# Reshaping a minibinder for a Limnohabitans DUF2147 protein

The target, a DUF2147 domain-containing protein from unclassified Limnohabitans: MLSWRAFFVASVMSGAVLAAHAQMTPVGLWRTIDDDTGEARAEIDIVERQGVLFGRVAKSLDPDPKAVKTCDDCKDDRKGQAIVGMEIIRGVRYEPDDKRWGGGGKILDPENGKEYTVRMVPLDGGKRLQLRGYIGPFYRTQIWQRIQ

The starting binder, 77 residues long: QKKKKKNKRSFENYERALERALERARAAAARGEDPREALRAEIQAAAEQLKEEDPGNRAGVDEEPFEESEREFLAQQ

Here is the predicted structure of the unmutated complex.
């Protein structure tokens, strides 16, 4: 009979299989793609805390030296804070009936300080992320590319 | 020309589209049209215009957020 300790060792050796299952999640590091120009704009790090997803700007990819660097128009705790390092995605929860992440989660646009309801669906085995932002009933879709 | 200017229009255009649709729906309701039908027609028209202006055809209307917007509109009538 294999001991419980042998099972733990085998689980570590099977980490690639567990990582594949985890990739069907918004958790990870993502490159945002400008949906008009196709240029990469930022890297967003999405993490889970107690079943809730949060995302922060890990890196700016905008080459413009005049690009906005602080959220001066934010209306909450983020007002005047640096955009790199800022938590721009908050409160995203899995919706099992719809098989998507949303649950009333919000995404902040740090250039104008506005928040939008957000929904997310992993695509291509987790290599891409469909992100939809909402203004009332209207939405716009972006596709982000997984880095990690 | 100005792809960056058109980029900045993406969500701001959606906000303006919603505001205009609500105003048109209010005007239709004031003329005696059914307020629910007027709102649905104006939201659909705005969605089609946004799709024409969106180079990727990435715009649309989702039923669940529309139901919330509809409730808010009817509460104002």
């Amino acid at each position: 009979m294999l001991s419980w300790r042998a099972f733990f060792v085998a689980s570590v050796m099977s980490g690639a299989v567990l990582a594949a299952h985890a990739q069907m999640t918004p958790v990870g590091l993502w490159r945002t793609i400008d949906d008009d120009t196709g240029e990469a704009r930022a890297e967003i790090d999405i993490v889970e805390r107690q079943g809730v997803l949060f995302g922060r700007v890990a890196k700016s990819l905008d080459p413009d030296p005049k690009a906005v660097k602080t959220c001066d128009d934010c209306k909450d705790d983020r007002k005047g804070q640096a955009i790199v390092g800022m938590e721009i995605i908050r409160g995203v929860r899995y919706e099992p009936d719809d098989k998507r992440w949303g649950g009333g989660g919000k995404i902040l646009d740090p250039e104008n300080g506005k928040e939008y309801t957000v929904r997310m669906v992993p695509l291509d085995g987790g290599k891409r992320l469909q992100l939809r932002g909402y203004i009332g009933p209207f939405y716009r879709t972006q596709i982000w590319q997984r880095i990690q | 020309q100005k792809k960056k200017k058109k980029n900045k229009r993406s969500f701001e255009n959606y906000e303006r589209a919603l505001e205009r649709a609500l105003e048109r729906a209010r005007a239709a309701a004031a003329r005696g049209e059914d307020p629910r039908e007027a709102l649905r027609a104006e939201i659909q028209a705005a969605a089609e215009q946004l799709k024409e202006e969106d180079p990727g055809n990435r715009a649309g209307v989702d039923e669940e957020p529309f139901e919330e917007s509809e409730r808010e509109f009817l509460a104002q009538q």

The site centered on the target's stretch from Gly133 to Thr141, where two strands meet in a turn. It offers hydrophobic side chains such as Ile135, Pro137 and Phe138, with charged residues including Asp36, Lys114, Arg119 and Arg140 around them. The binder met it with three helices and the loop between helices 2 and 3.

All structures and binding outcomes here come from a predictive model and were not measured. Each design was made from, and compared with, the best one so far, called the reference.

## Design 1: N57G

N57G ranked lower than the starting binder, which remained the reference. The binder's Asn57 sat in the loop after helix 2, and neither it nor the glycine made lasting contact with the target. Glycine loosens a backbone, which may have been a cost here, but the contacts offer no explanation.

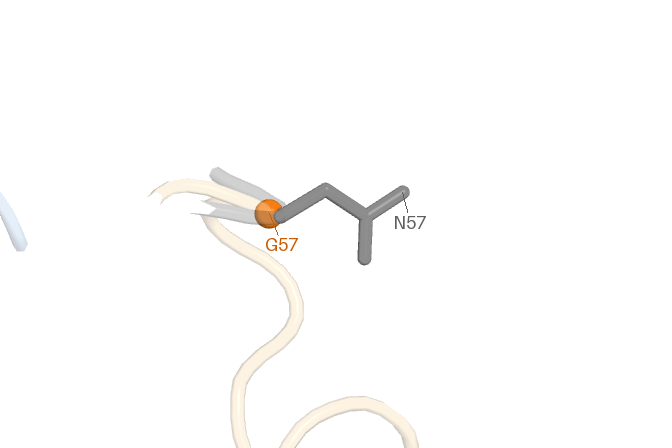
N57G, with no target residue close enough to draw; close-ups show the old side chain in gray, the new in orange and target residues in blue. The close-ups each come from a single predicted structure, whose polar contacts are dashed; the text follows the consensus of the predictions, so the two can differ.

## Design 2: K6A

The calculation strongly disfavored K6A. Lys6, in helix 1, had only grazed the target's Asp36, and alanine made no contact. Further along the helix, Ser10 lost its hydrogen bond and packing with the target's Arg140, and Tyr14 lost the target's Tyr139. Lysine's positive charge may have helped position the helix beside the aspartate.

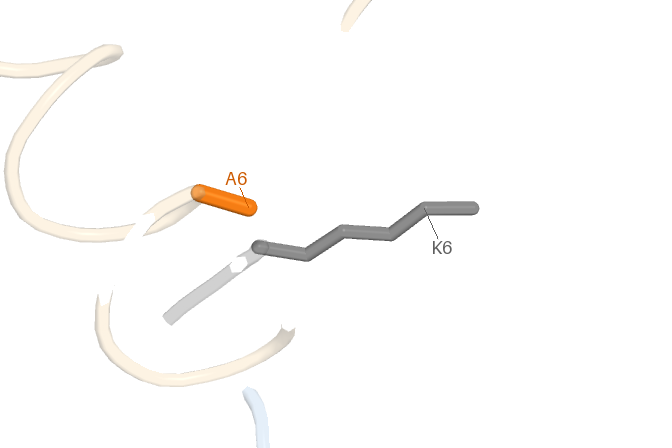
K6A, with no target residue near enough to appear.

## Design 3: E64Y

E64Y ranked far lower. In helix 3, Glu64 had formed salt bridges with the target's Arg100 and Arg119, despite lying near the acidic Glu95 and Asp98. The model gave no reliable placement for the tyrosine, so its contacts are uncertain. Losing a negative charge beside the arginines is a plausible cause.

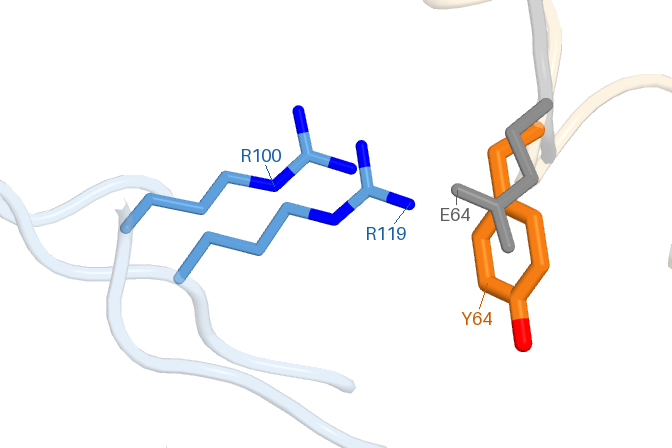
E64Y beside the target's Arg100 and Arg119.

## Design 4: Y14E, A17Y, A46L and E64K

Together, Y14E, A17Y, A46L and E64K were strongly disfavored. In helix 1, Tyr14 had lain across the target's Ile135, Phe138, Tyr139 and Arg140. Glutamate kept Phe138 and formed a salt bridge with Arg140, but covered less surface. Tyr17 lost alanine's faint contact with Phe138, while Leu46, in helix 2, still touched that ring.

Lys64 gave up the salt bridges to the target's arginines, although the binder's Glu68 picked up Arg119. The charge reversal and the missing aromatic ring are both suspects, and their effects cannot be separated.

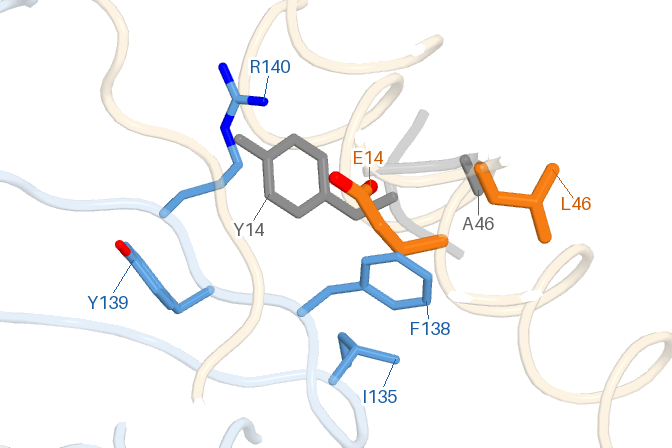
Y14E and A46L with the target's Ile135, Phe138, Tyr139 and Arg140.

## Design 5: A47L

A47L ranked higher and became the reference. Ala47, in helix 2, already touched the target's Phe138, and leucine kept that contact with a larger hydrophobic side chain, probably enclosing the ring more fully. In helix 1, Leu18 gained the target's Pro137 and Glu15 gained a hydrogen bond to Tyr116, while Tyr14 lost Ile135.

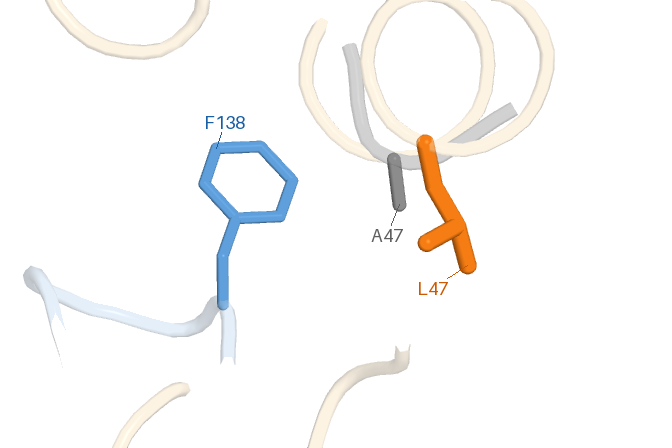
A47L next to the target's Phe138.

## Design 6: K8L, F11M, R58G and P65V

The combination of K8L, F11M, R58G and P65V ranked level with the reference and was not kept. Position 8 stayed clear of the target. Met11 retained phenylalanine's contacts with the target's Tyr116, Gly133, Ile135 and Arg140 and added Tyr134. Val65, in helix 3, touched Pro137 as well as Tyr134.

In the loop, Gly58 lost arginine's interactions with the target's Asp35 and its unfavorable proximity to Arg140, but kept a hydrogen bond from its backbone to Thr141. Nearby, Asn57 formed a backbone hydrogen bond with Thr141, and Asp54 paired with Arg140. Gains and losses may have cancelled.

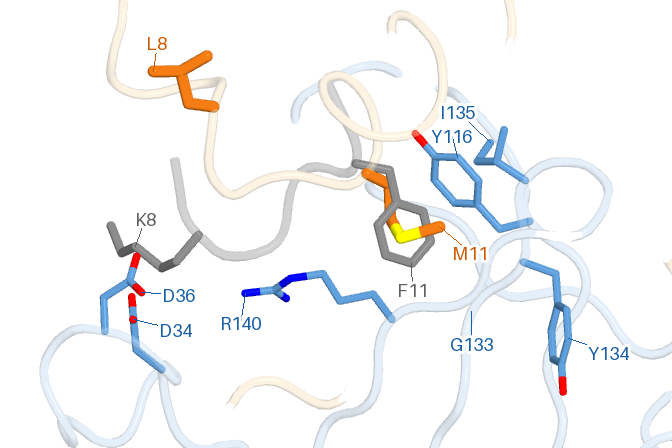
F11M and K8L, with target residues including Tyr116, Gly133, Tyr134, Ile135 and Arg140.

## Design 7: N57G

Made on the binder carrying Leu47, N57G was favored by the calculation and joined the reference. Where asparagine had made no stable contact, Gly57 formed a backbone hydrogen bond with the target's Thr141. The binder's Asp54 gained a salt bridge to Arg140, and Tyr14 regained Ile135. Arg58 gave up its hydrogen bond and packing with Asp35 but no longer crowded Arg140's positive charge.

This same change had ranked lower in design 1, and the two backgrounds differed only by A47L. Glycine's flexibility may have paid off only once the packing around Phe138 let the loop settle differently.

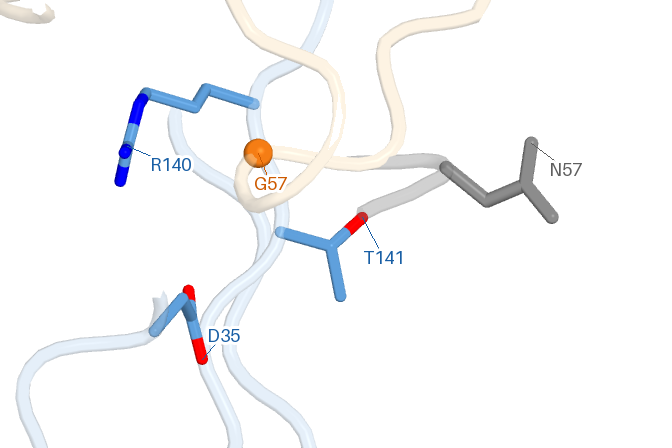
N57G with the target's Asp35, Arg140 and Thr141, the old binder overlaid on the new pose.

## Design 8: G60Y

With G60Y, the binder ranked far lower. Tyrosine preserved the backbone hydrogen bond between loop position 60 and the target's Tyr139, and added packing against that residue. However, the links from Gly57 to Thr141, Asp54 to Arg140 and Ala46 to Phe138 all disappeared. The loop probably needed glycine's small size or backbone freedom more than an extra aromatic contact.

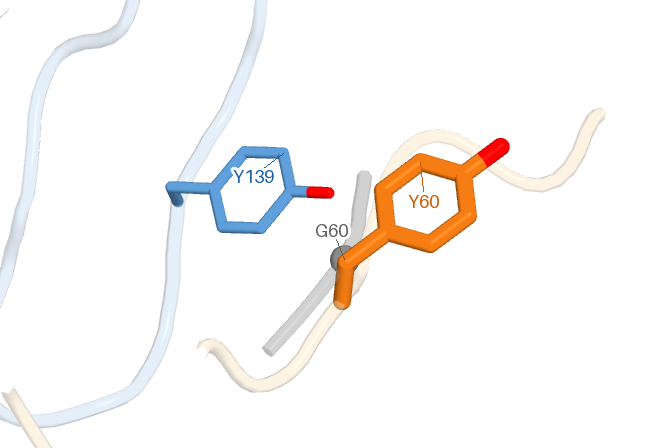
G60Y alongside the target's Tyr139.

## Design 9: K4D

K4D left the ranking essentially unchanged and was not adopted. Lys4, early in helix 1, had only brushed the target's Asp64 and Glu111. Aspartate made no persistent contact, while the binder's Lys6 came against Glu111. Tolerance of a charge reversal suggests that Lys4 contributed little.

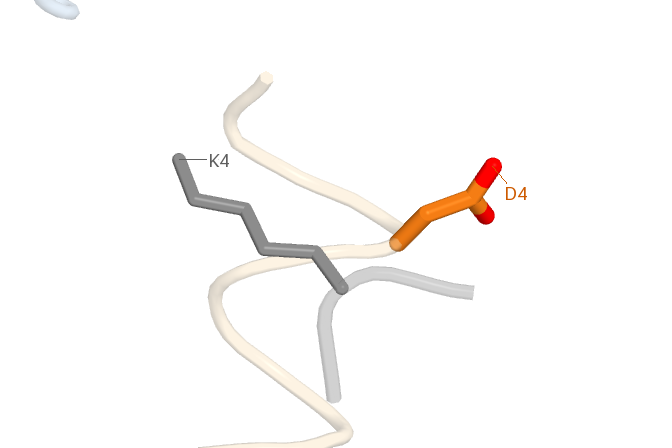
K4D, with the old binder overlaid on the new pose and no target residue within drawing range.

## Design 10: E15Q

The calculation neither favored nor disfavored E15Q, so the reference stood. Glutamine kept helix 1's contact with the target's Ile135 at this position but lost glutamate's packing and salt bridge with Lys114. That charge pair was apparently dispensable, as salt bridges exposed to water often are.

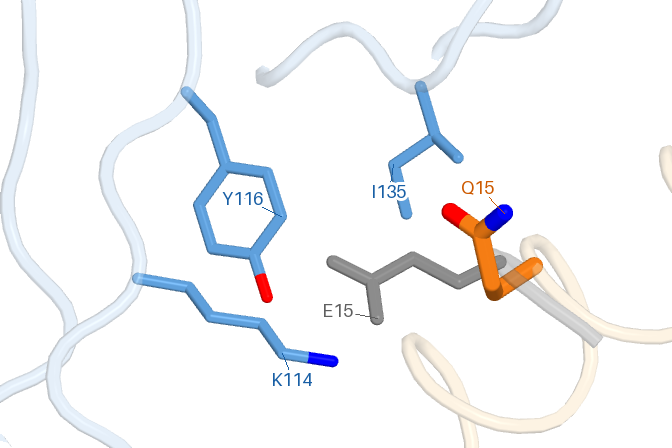
E15Q with the target's Lys114, Tyr116 and Ile135.

## Design 11: K4M

K4M ranked about the same as the reference and was set aside. Methionine lost lysine's fleeting contacts with the target's Asp64 and Glu111 and found no replacement. The binder's Ser10 gained contact with Arg140 as Phe11 lost it. As with aspartate, the side chain at position 4 seemed to matter little.

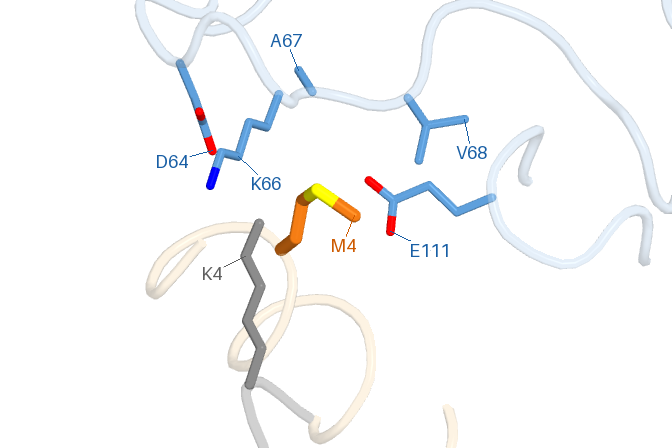
K4M near the target's Asp64, Lys66 and Glu111, with the old binder overlaid on the new pose.

## Design 12: Q1R

Q1R made no appreciable difference to the ranking, and Gln1 stayed. Neither side chain engaged the target from the binder's N terminus, so the added charge had no evident partner. Elsewhere, Ser10 gained contact with the target's Arg140 and Glu15 stopped packing against Lys114.

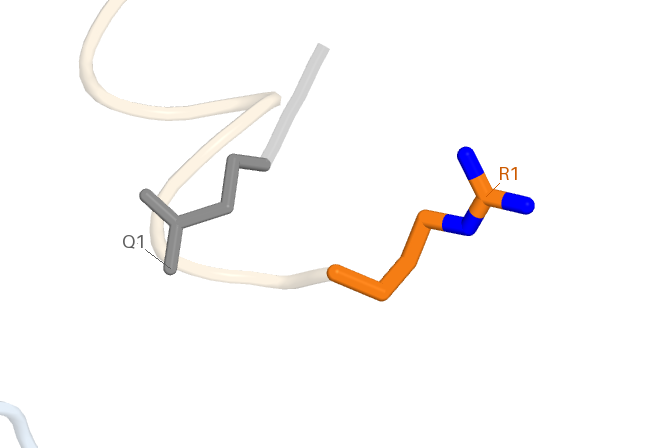
Q1R, with the old binder overlaid on the new pose and no target residue close enough to show.

## Design 13: K2R, K5T, F11M and S69T

The calculation favored K2R, K5T, F11M and S69T together, and all four entered the reference. Met11 again added the target's Tyr134 to phenylalanine's contacts, perhaps because a flexible chain can follow that surface more closely than a rigid ring. Thr69, in helix 3, rested against Pro137 as serine had, with an extra methyl group.

Position 5 remained free of the target, and Arg2 came near the target's Arg41, an unpromising pairing of positive charges. The binder's Tyr14 lost Ile135, and Glu15 lost its packing with Lys114. No single change can take the credit, and F11M had also been part of the neutral design 6.

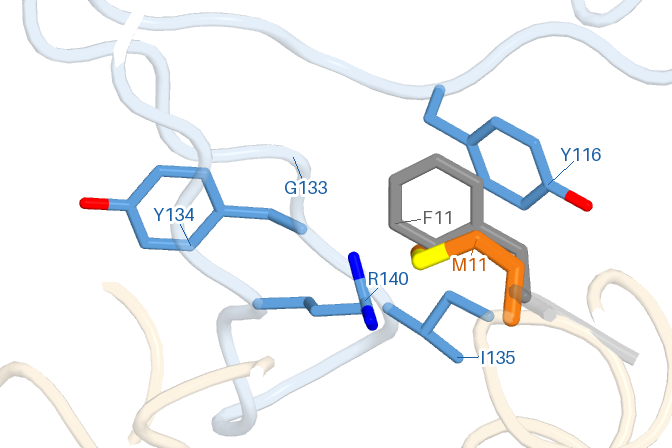
F11M among the target's Tyr116, Gly133, Tyr134, Ile135 and Arg140.

## Design 14: A46F

A46F was strongly disfavored. Like alanine, phenylalanine touched the target's Phe138, but its helix 2 neighbors Leu47 and Leu50 lost that ring, and Leu18 lost Pro137. New contacts with Phe138 from the binder's Tyr14 and Ala17 did not compensate. The bulky side chain probably displaced Phe138 from its place among the leucines.

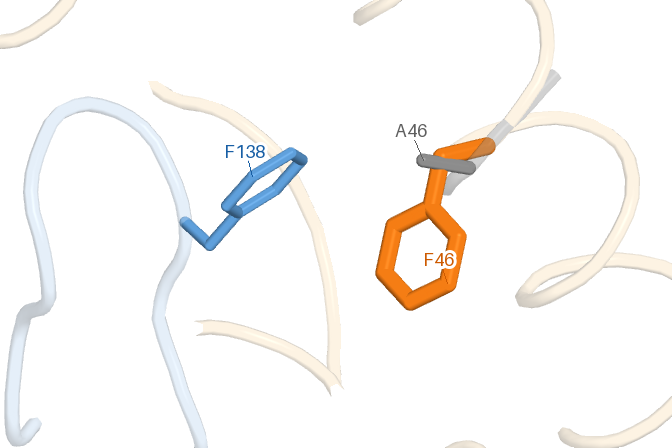
A46F against the target's Phe138.

## Design 15: M11V, Y14R, G57V and P65Y

A design combining M11V, Y14R, G57V and P65Y ranked far lower. The shorter Val11 reached only Tyr116 of methionine's target partners. Arg14 lost Tyr139 and touched Ile135 and Phe138, with its positive side chain against the target's Arg140.

Val57 lacked glycine's backbone hydrogen bond to Thr141, although Arg58 formed one. Tyr65 added the target's Arg119 to proline's contact with Tyr134, while the binder's Asp62 lost its hydrogen bond to Tyr134. Several of these shifts could have contributed to the fall.

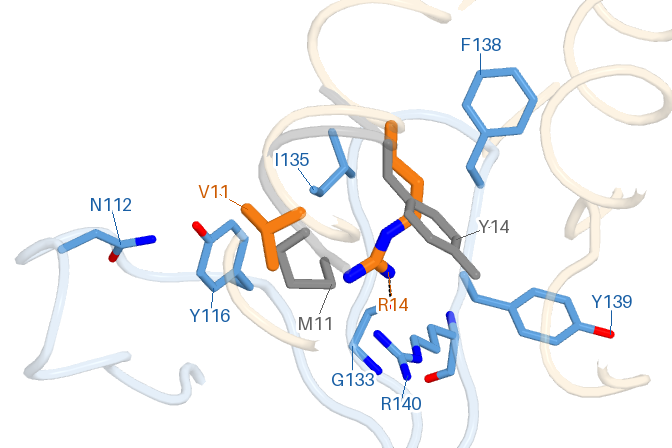
M11V and Y14R, with target residues including Tyr116, Ile135, Phe138, Tyr139 and Arg140.

## Design 16: R2Q

R2Q ranked on a par with the reference and was not retained. Glutamine removed the positive charge near the target's Arg41 and made no contact of its own. Any repulsion was presumably weak, and arginine at position 2 was probably not what lifted design 13.

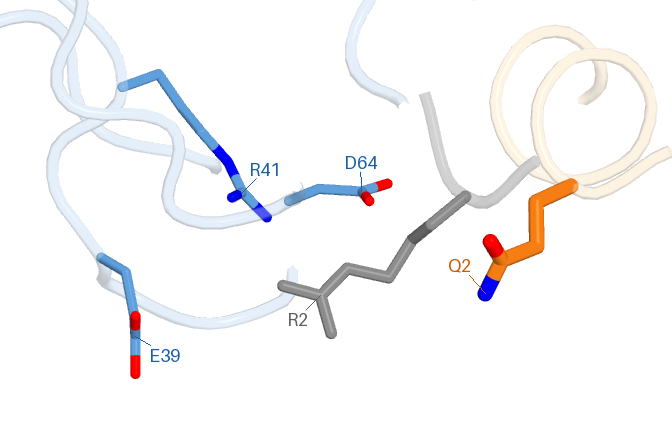
R2Q near the target's Glu39, Arg41 and Asp64.

## The final binder

Design 13 was the best overall, carrying K2R, K5T, F11M, A47L, N57G and S69T. It ranked far higher than the start, and its interface was predicted with confidence.

Its sequence: QRKKTKNKRSMENYERALERALERARAAAARGEDPREALRAEIQAALEQLKEEDPGGRAGVDEEPFEETEREFLAQQ

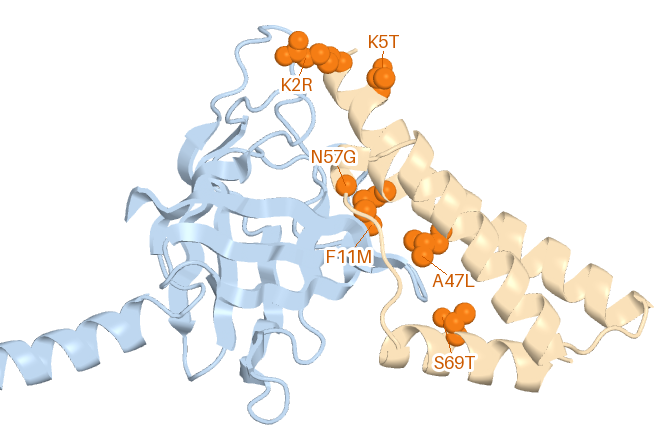
The final complex, with the target in pale blue, the binder in pale orange and side chains that differ from the start as orange spheres.

## What this target wants from a binder

The predictions favor a fitted hydrophobic enclosure for the target's Pro137 and Phe138, built from binder positions 18, 43, 46, 47, 50 and 61. Leucine was preferred to alanine at 47, whereas alanine was much preferred to phenylalanine at 46. On helix 1, the higher-ranking designs had methionine or phenylalanine at 11, over the target's Tyr116 and Ile135, and tyrosine at 14, against Tyr139 and Arg140. The alternatives that ranked lower there came only in combinations.

In the loop, the model favors backbone hydrogen bonds to the target's Tyr139 and Thr141, with glycine at 60 and, given Leu47, at 57. Acidic side chains complement the target's arginines: Asp54 faces Arg140, Asp62 faces Arg119, and Glu64 faces Arg100 and Arg119. Of these, only Glu64 was varied.

The calculations argue against aromatic bulk at 46 or 60, removing the acid at 64, and trimming Lys6 to alanine. They were indifferent to the single changes tried at positions 1, 2, 4 and 15.